# Nanobody variants against a Vibrionaceae sugar phosphotransferase

The target was a protein-N(Pi)-phosphohistidine–sugar phosphotransferase from Vibrionaceae, or possibly one domain of it. The site was a helical surface mixing hydrophobic, small polar and charged side chains, and the binder was a 121-residue nanobody.

Target sequence: MSNTQEMNEDFEKIIISIVSYSGEAKGYAYEALSLSEEGKFDEVDAMMEQCNVSVRKAHAVQTDLIRQEICGEKIVVSMIMVHAQDHLMTTLSERELIRKMIEQNRRLHRLEQALLNK

Starting binder: QVQLVETGGGLVQPGGSLRLSCTASGFKLSYFLMNWVRQAPGKGLEWLSSILPDGSFKLYADSVKGRFTISRDNAKNTLYLQMNSLQPDDTAVYFCAKGAYVIKVEEFDYWGQGTQVTVSS

This is the structural model for those sequences.
């Protein structure tokens, strides 16, 4: 007997929280990128840590979901769960690309400083 | 200097309507799940509603479903709660709050000061 036809309020809250934490992480990553274009690298590092915190929270919510359904019943995949996973995966991908862009901006900033010190 | 400021509370008769607003400063609402929470006199915090950053999905507590409507205007950095068919049991201080894990309301990290809603004849 499956609970697939019962999406209770708590289950919906868990799923929406994964989407929300993923969106937060994405927002912090893009703000960090913008700060790196301005040369504000101390602020970049703090913002990227907030991104990492939000990603860890998304994973923790997934772990809580599994724990709540450990009574031997299989977890039923829903389209809402697929949607939440898509948000998390795009956030992870964008975070890694943004990290590379920030490193390019650090290199450019160092080169600019070296040229100005002539 | 993160701030959430609620407005629109007041006295209303049973069956009446009220619209609450919450304006954010110091951060972009557009990145975050936003929530309405209320606290009746002598009671704990009661989560009411949440809305995804882009407004594509909304969630309501059973106690307010069908009567309250959450919405957001990200261009104005503002969150709304339309409250219809108000009852005396809706009397409370209403807060907007930022927090992603709505199971644990007490862990929300930014809160407004609250606005009083009183439903009485």
């Amino acid at each position: 007997m499956s609970n697939t036809q019962e999406m209770n309020e708590d289950f919906e809250k868990i799923i929406i929280s994964i989407v929300s934490y993923s969106g937060e992480a994405k927002g912090y990553a893009y703000e960090a990128l913008s700060l790196s274009e301005e040369g504000k690298f101390d602020e970049v590092d703090a913002m990227m840590e907030q991104c990492n915190v939000s990603v860890r929270k998304a994973h923790a919510v997934q772990t809580d979901l599994i724990r709540q359904e450990i009574c031997g019943e299989k977890i039923v995949v829903s389209m809402i769960m697929v949607h939440a996973q898509d948000h998390l995966m795009t956030t992870l991908s964008e975070r890694e690309l943004i990290r590379k862009m920030i490193e390019q901006n650090r290199r450019l900033h160092r080169l600019e400083q070296a040229l100005l010190n002539k | 200097q993160v701030q959430l400021v609620e407005t629109g509370g007041g006295l209303v008769q049973p069956g009446g309507s009220l619209r609450l607003s919450c304006t954010a400063s110091g951060f972009k609402l557009s990145y975050f799940l936003m929530n309405w929470v209320r606290q009746a006199p002598g009671k704990g915090l009661e989560w009411l509603s949440s809305i995804l950053p882009d407004g594509s999905f909304k969630l309501y507590a059973d106690s307010v479903k069908g009567r309250f409507t959450i919405s957001r205007d990200n261009a104005k950095n503002t969150l709304y709660l339309q409250m219809n068919s108000l009852q005396p049991d809706d009397t409370a201080v209403y807060f907007c709050a930022k927090g992603a894990y709505v199971i644990k309301v007490e862990e929300f990290d930014y809160w407004g000061q609250g606005t009083q809603v009183t439903v009485s004849s």

All structures and outcomes below were computed predictions and may not match real binding. Residues were numbered sequentially along each chain, not by an antibody scheme. Each candidate was built on and compared with the best design so far, called the reference.

## A100V

Binder Ala100, in CDR3, lay against target Ser20 and Tyr21 and formed a backbone hydrogen bond to Ser17. A100V greatly weakened predicted affinity and was dropped. The binder could not be placed reliably, perhaps because valine, which branches close to the backbone, crowded the helix.

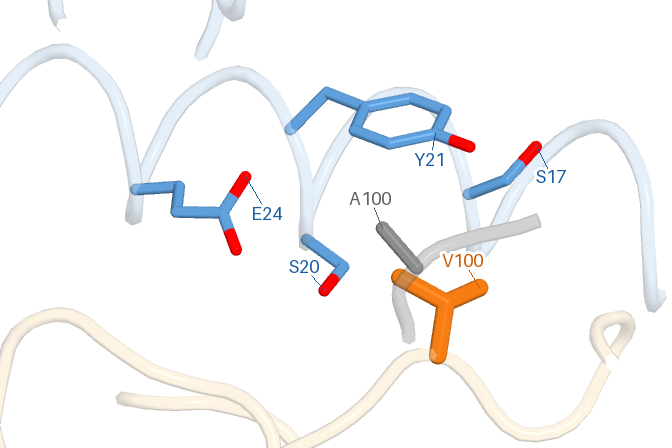
A100V beside target Ser17, Ser20, Tyr21 and Glu24, with the old side chain gray, the new one orange and target residues blue. In every panel, a dashed line is a polar contact in that particular model; the description keeps to bonds found in a majority of the models.

## A100V and I103G

This candidate paired A100V with glycine in place of CDR3 Ile103, which touched target Lys13. Swapped into the reference, the pair severely impaired modelled binding and was discarded. No dependable complex emerged, as with valine alone, so little could be inferred about glycine.

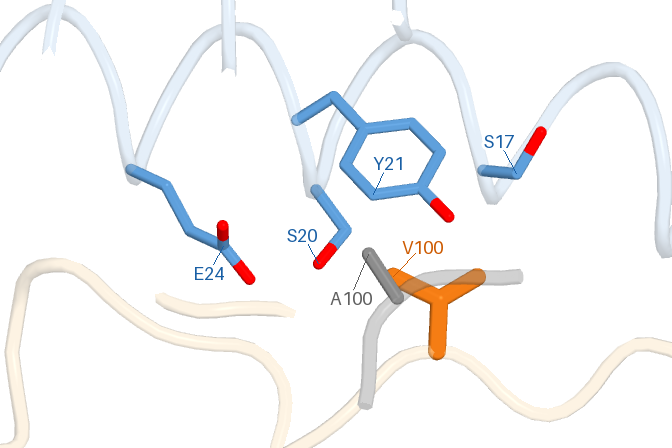
A100V with target Ser17, Ser20, Tyr21 and Glu24.

## P53Q

Binder Pro53, in CDR2, had no consistent target contact. With P53Q, the target was expected to be held more tightly, and this candidate became the reference. Gln53 hydrogen-bonded to the backbone of target Ser20, a plausible source of the gain, since proline has no donor. Elsewhere, binder Tyr31 gained a hydrogen bond to target Glu31, while binder Leu33 lost contact with target Ile16.

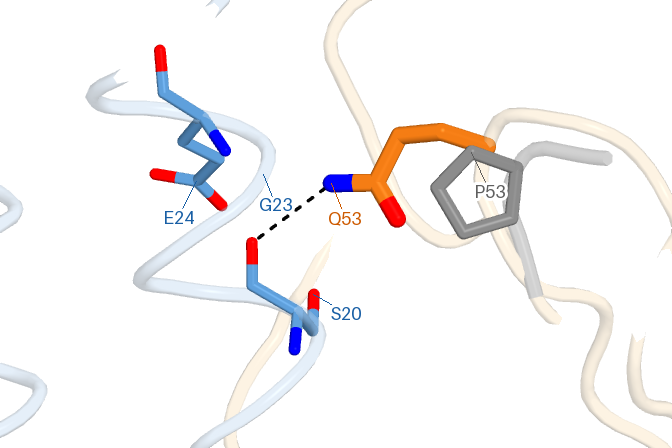
P53Q with target Ser20, Gly23 and Glu24.

## A100Y and Y101F

In CDR3, Ala100 touched target Ser17, Ser20 and Tyr21, while binder Tyr101 rested on target Ser17, Tyr21 and Val61. Changing both yielded a binder predicted to grip far less firmly, and neither change was kept. Its position on the target was uncertain. A bulky ring at 100 may have fitted poorly, but that effect was not separated from losing the hydroxyl at 101.

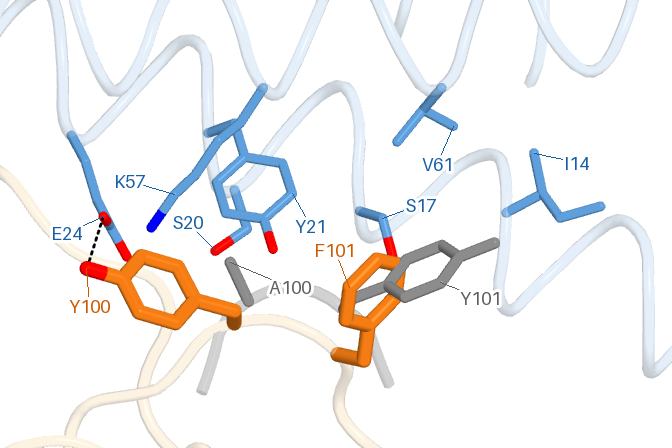
A100Y and Y101F among target residues including Ser17, Ser20, Tyr21 and Val61.

## A100K

Lysine replaced binder Ala100 beside target Ser20 and Tyr21. Judged against the reference, A100K conferred greatly diminished predicted binding and was set aside. No reliable arrangement was found, possibly because partly burying a charge was costly even with target Glu24 nearby.

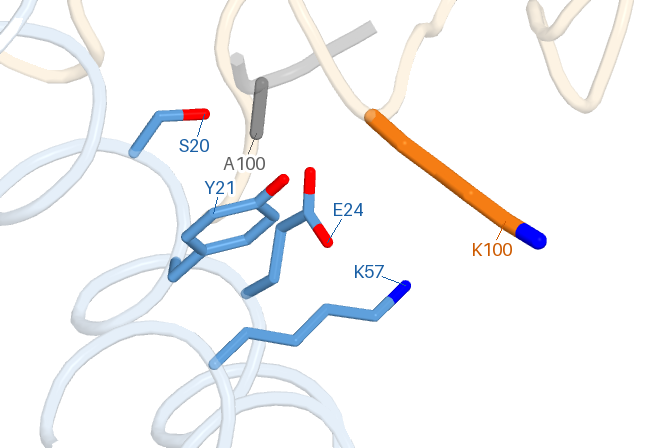
A100K with target Ser20, Tyr21, Glu24 and Lys57.

## I103G

In the reference, binder Ile103 leaned on target Lys13 and Ile14. I103G improved predicted affinity and was carried forward with P53Q. Gly103 made no lasting contact, and the backbone hydrogen bond of binder Ala100 moved from target Ser17 to Ser20. Glycine's flexibility may have let CDR3 settle better, outweighing the lost packing.

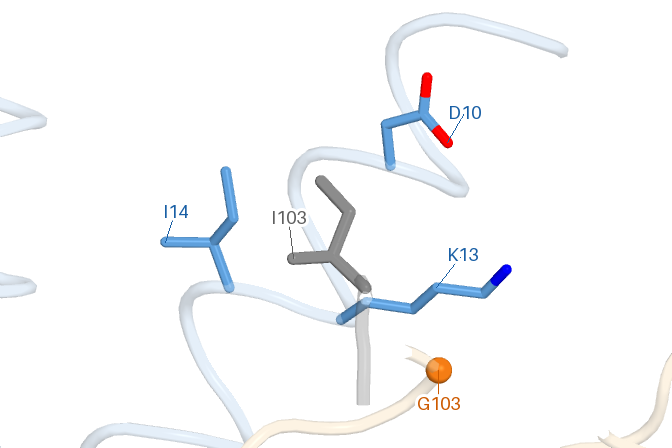
I103G with target Asp10, Lys13 and Ile14.

## L59F and V102W

CDR2 Leu59 touched target Glu12 and Ile16, while CDR3 Val102 touched target Lys13 and Ile16 and made a backbone hydrogen bond to Ser17. Introduced into the reference, the two aromatic residues sharply impaired computed binding and were dropped.

Phe59 kept only target Ile16, and Trp102 only target Lys13. Binder Trp47 and Tyr101 also lost contact with target Lys13 and Val61, respectively. The added bulk may have pushed the surfaces apart, although neither change was tested alone.

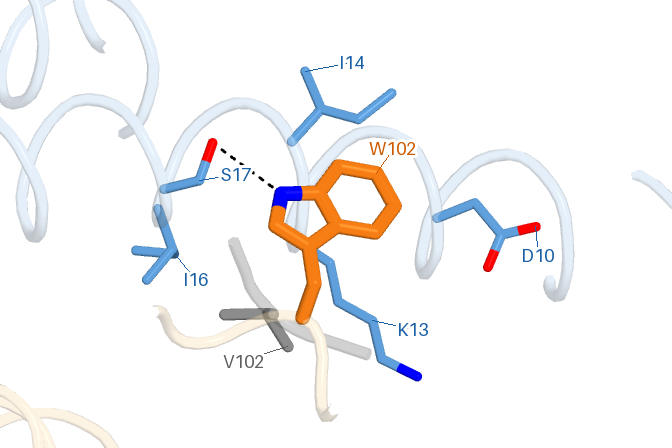
V102W with target Asp10, Lys13, Ile14, Ile16 and Ser17.

## F32H

Binder Phe32, in CDR1, sat against target Glu24 and Tyr28. With F32H, the target was expected to be held about equally tightly, so the reference stood. His32 kept both contacts and added a hydrogen bond to Glu24, while binder Leu52 gained contact with target Ile16. The new bond may only have repaid the cost of removing water from a more polar ring.

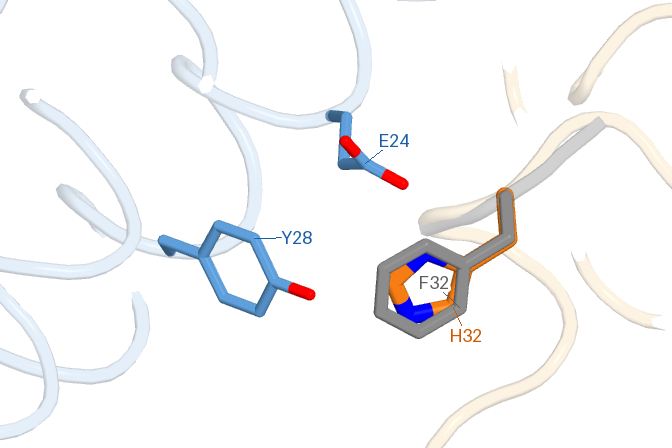
F32H with target Glu24 and Tyr28.

## Y31M and A100Q

CDR1 Tyr31 covered target Gly27 and hydrogen-bonded to Glu31, while binder Ala100 met target Ser20 and Tyr21. The two changes yielded a binder predicted to grip more firmly, and both entered the reference.

Met31 gave up the hydrogen bond but spread across target Gly27, Tyr28 and Glu31. Binder Gln100 kept alanine's contacts and reached target Glu24, and binder Tyr101 gained a hydrogen bond to target Asp64. Broader packing probably helped, but neither change could be credited alone. Glutamine, being neutral and slender near the backbone, may have fitted where valine, tyrosine and lysine seemed not to, although those were tried in different sequence backgrounds.

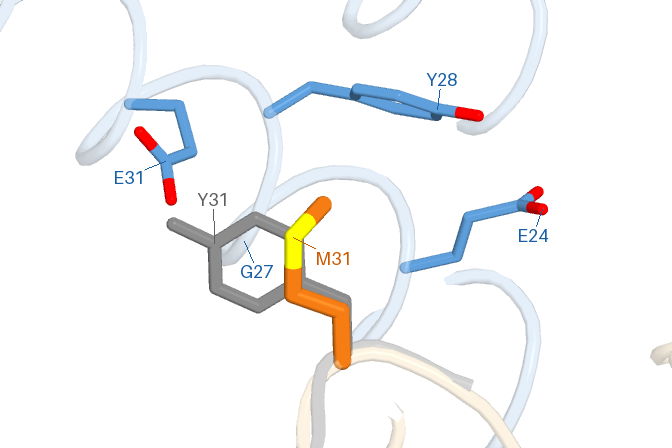
Y31M with target Glu24, Gly27, Tyr28 and Glu31.

## F32H beside Met31

Binder Phe32 still contacted target Glu24 and Tyr28. Against the updated reference, F32H conferred essentially no change in predicted binding and was not adopted. Histidine again hydrogen-bonded to Glu24 but this time lost Tyr28, suggesting an even trade of packing for polar contact.

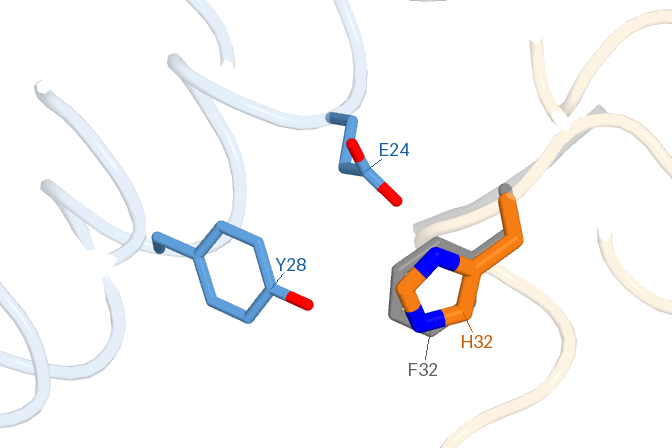
F32H beside target Glu24 and Tyr28.

## L52F

Binder Leu52, in CDR2, nestled against target Val19 and Ser20. L52F greatly weakened modelled affinity, so leucine stayed. No trustworthy complex was obtained, and the rigid ring may have been too large for this space.

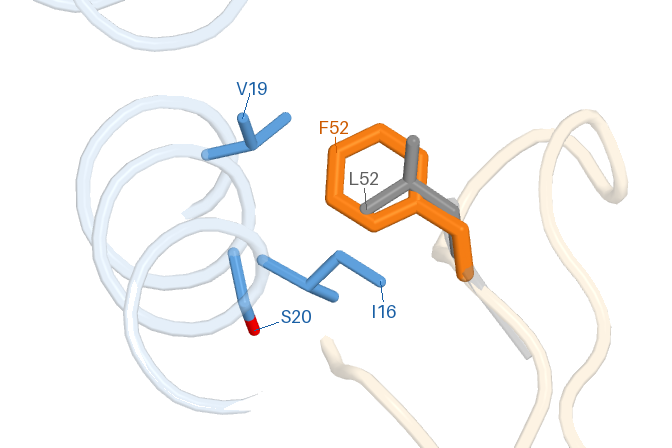
L52F with target Ile16, Val19 and Ser20.

## L33I

CDR1 Leu33 touched only target Ser20. Swapped into the reference, L33I severely impaired predicted binding and was discarded. The binder had no reliable placement. Because the two residues are isomers, the position of the branch probably mattered more than volume.

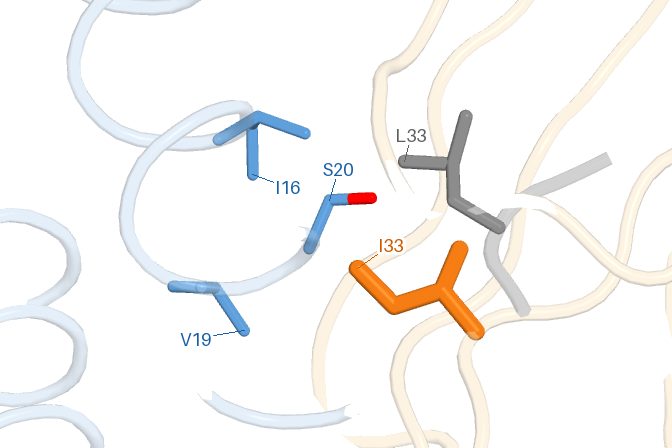
L33I with target Ile16, Val19 and Ser20.

## L33D

Aspartate next replaced binder Leu33 opposite target Ser20. Were L33D adopted, the target would be held far more weakly according to the prediction, so it was rejected. The binding geometry was again unresolved. A carboxylate would likely be costly to bury in a space suited to leucine.

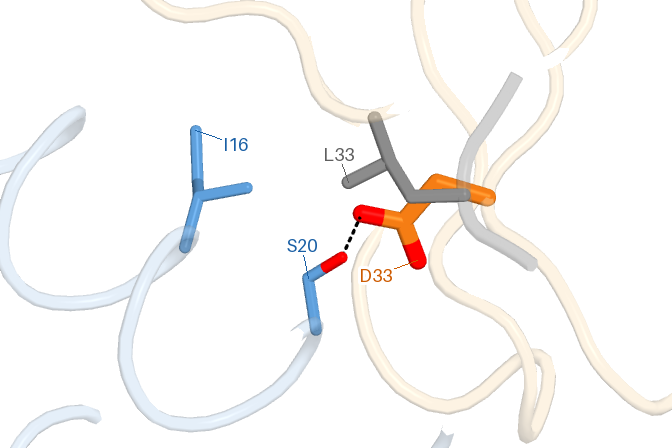
L33D with target Ile16 and Ser20.

## L59N

Binder Leu59 rested on target Glu12 and Ile16. L59N yielded a binder expected to grip less firmly and was not retained. Asn59 made no persistent contact, and binder Trp47 and Phe57 lost target Lys13 and Ile80, respectively. New hydrogen bonds from binder Gln100 to target Ser20 and Glu24 apparently did not make up for the lost nonpolar packing.

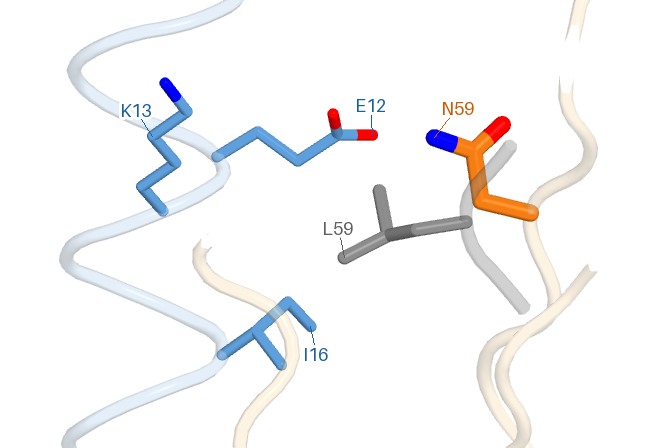
L59N with target Glu12, Lys13 and Ile16.

## L33S

This change shortened binder Leu33, the neighbour of target Ser20, to serine. Judged against the reference, it conferred diminished predicted binding and was dropped, though the loss was smaller than with isoleucine or aspartate.

Ser33 hydrogen-bonded to target Ser20. Binder Gln100 traded its backbone bond to Ser20 for a side-chain one and shifted its packing from target Glu24 to Ser17, which binder Tyr101 no longer touched. A small neutral residue probably fitted here without replacing leucine's support.

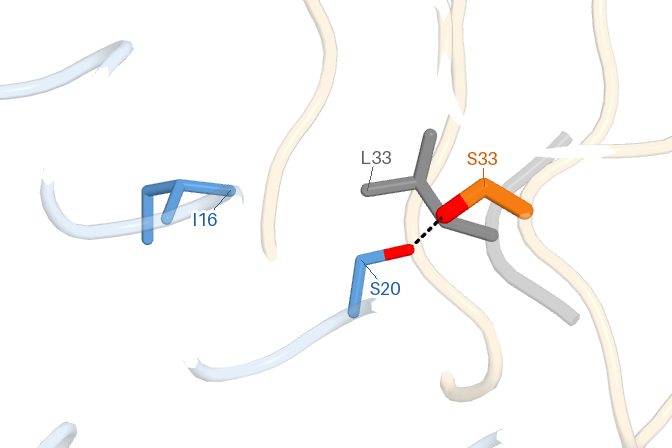
L33S with target Ile16 and Ser20.

## Y101V

Binder Tyr101 spanned target Ser17, Tyr21 and Val61 and hydrogen-bonded to Asp64. Y101V weakened predicted affinity and was not kept. Valine, presumably too short to bridge these residues, retained only Tyr21. Binder Val102 also lost its contacts with target Ile16 and Ser17, and binder Leu59 lost target Glu12.

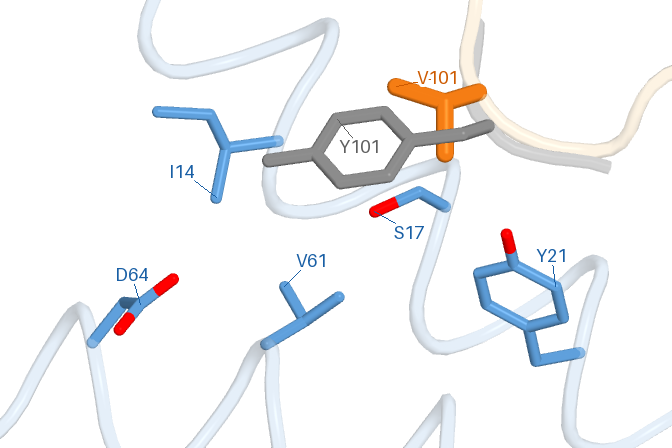
Y101V with target Ile14, Ser17, Tyr21, Val61 and Asp64.

## Y31M, P53Q, A100Q and I103G combined

The best design in the series carried these four changes and was predicted to bind far better than the start, with moderate confidence in its interface. Its contacts included salt bridges from binder Lys28 and Lys65 to target Glu31 and Glu9, respectively, although binder Asp62 remained near the like-charged Glu9.

Final binder: QVQLVETGGGLVQPGGSLRLSCTASGFKLSMFLMNWVRQAPGKGLEWLSSILQDGSFKLYADSVKGRFTISRDNAKNTLYLQMNSLQPDDTAVYFCAKGQYVGKVEEFDYWGQGTQVTVSS

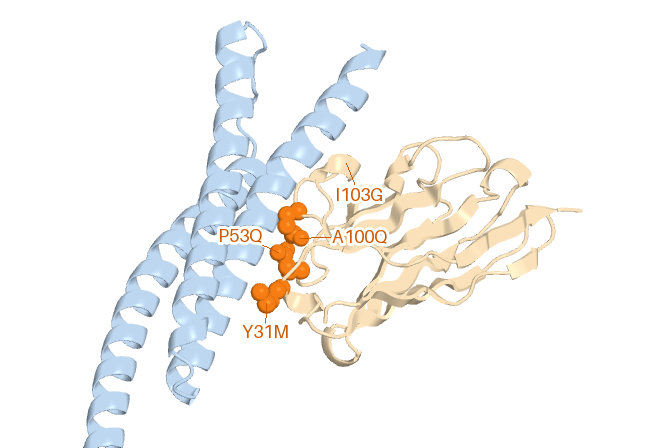
The final complex, with the target pale blue, the binder pale orange and side chains that differ from the start as orange spheres.

## What the target wants from a binder

The predictions favored a close fit around target Ser20, with leucines at binder positions 33 and 52 and a hydrogen-bonding glutamine at 53. In CDR3, they favored alanine or glutamine at 100, tyrosine at 101 to reach target Val61 and Asp64, and flexible glycine at 103. Moderately sized nonpolar residues at binder 59 and 102 covered target Ile16. Methionine at binder 31 was favored together with Gln100, while position 32 accepted either phenylalanine or histidine.

The predictions disfavored valine or lysine at 100, isoleucine or the tested polar residues at 33, phenylalanine at 52, asparagine at 59 and valine at 101, as well as the paired aromatic changes at 100 and 101 or at 59 and 102. Extra hydrogen bonds did not reliably improve predicted binding when packing was lost in exchange.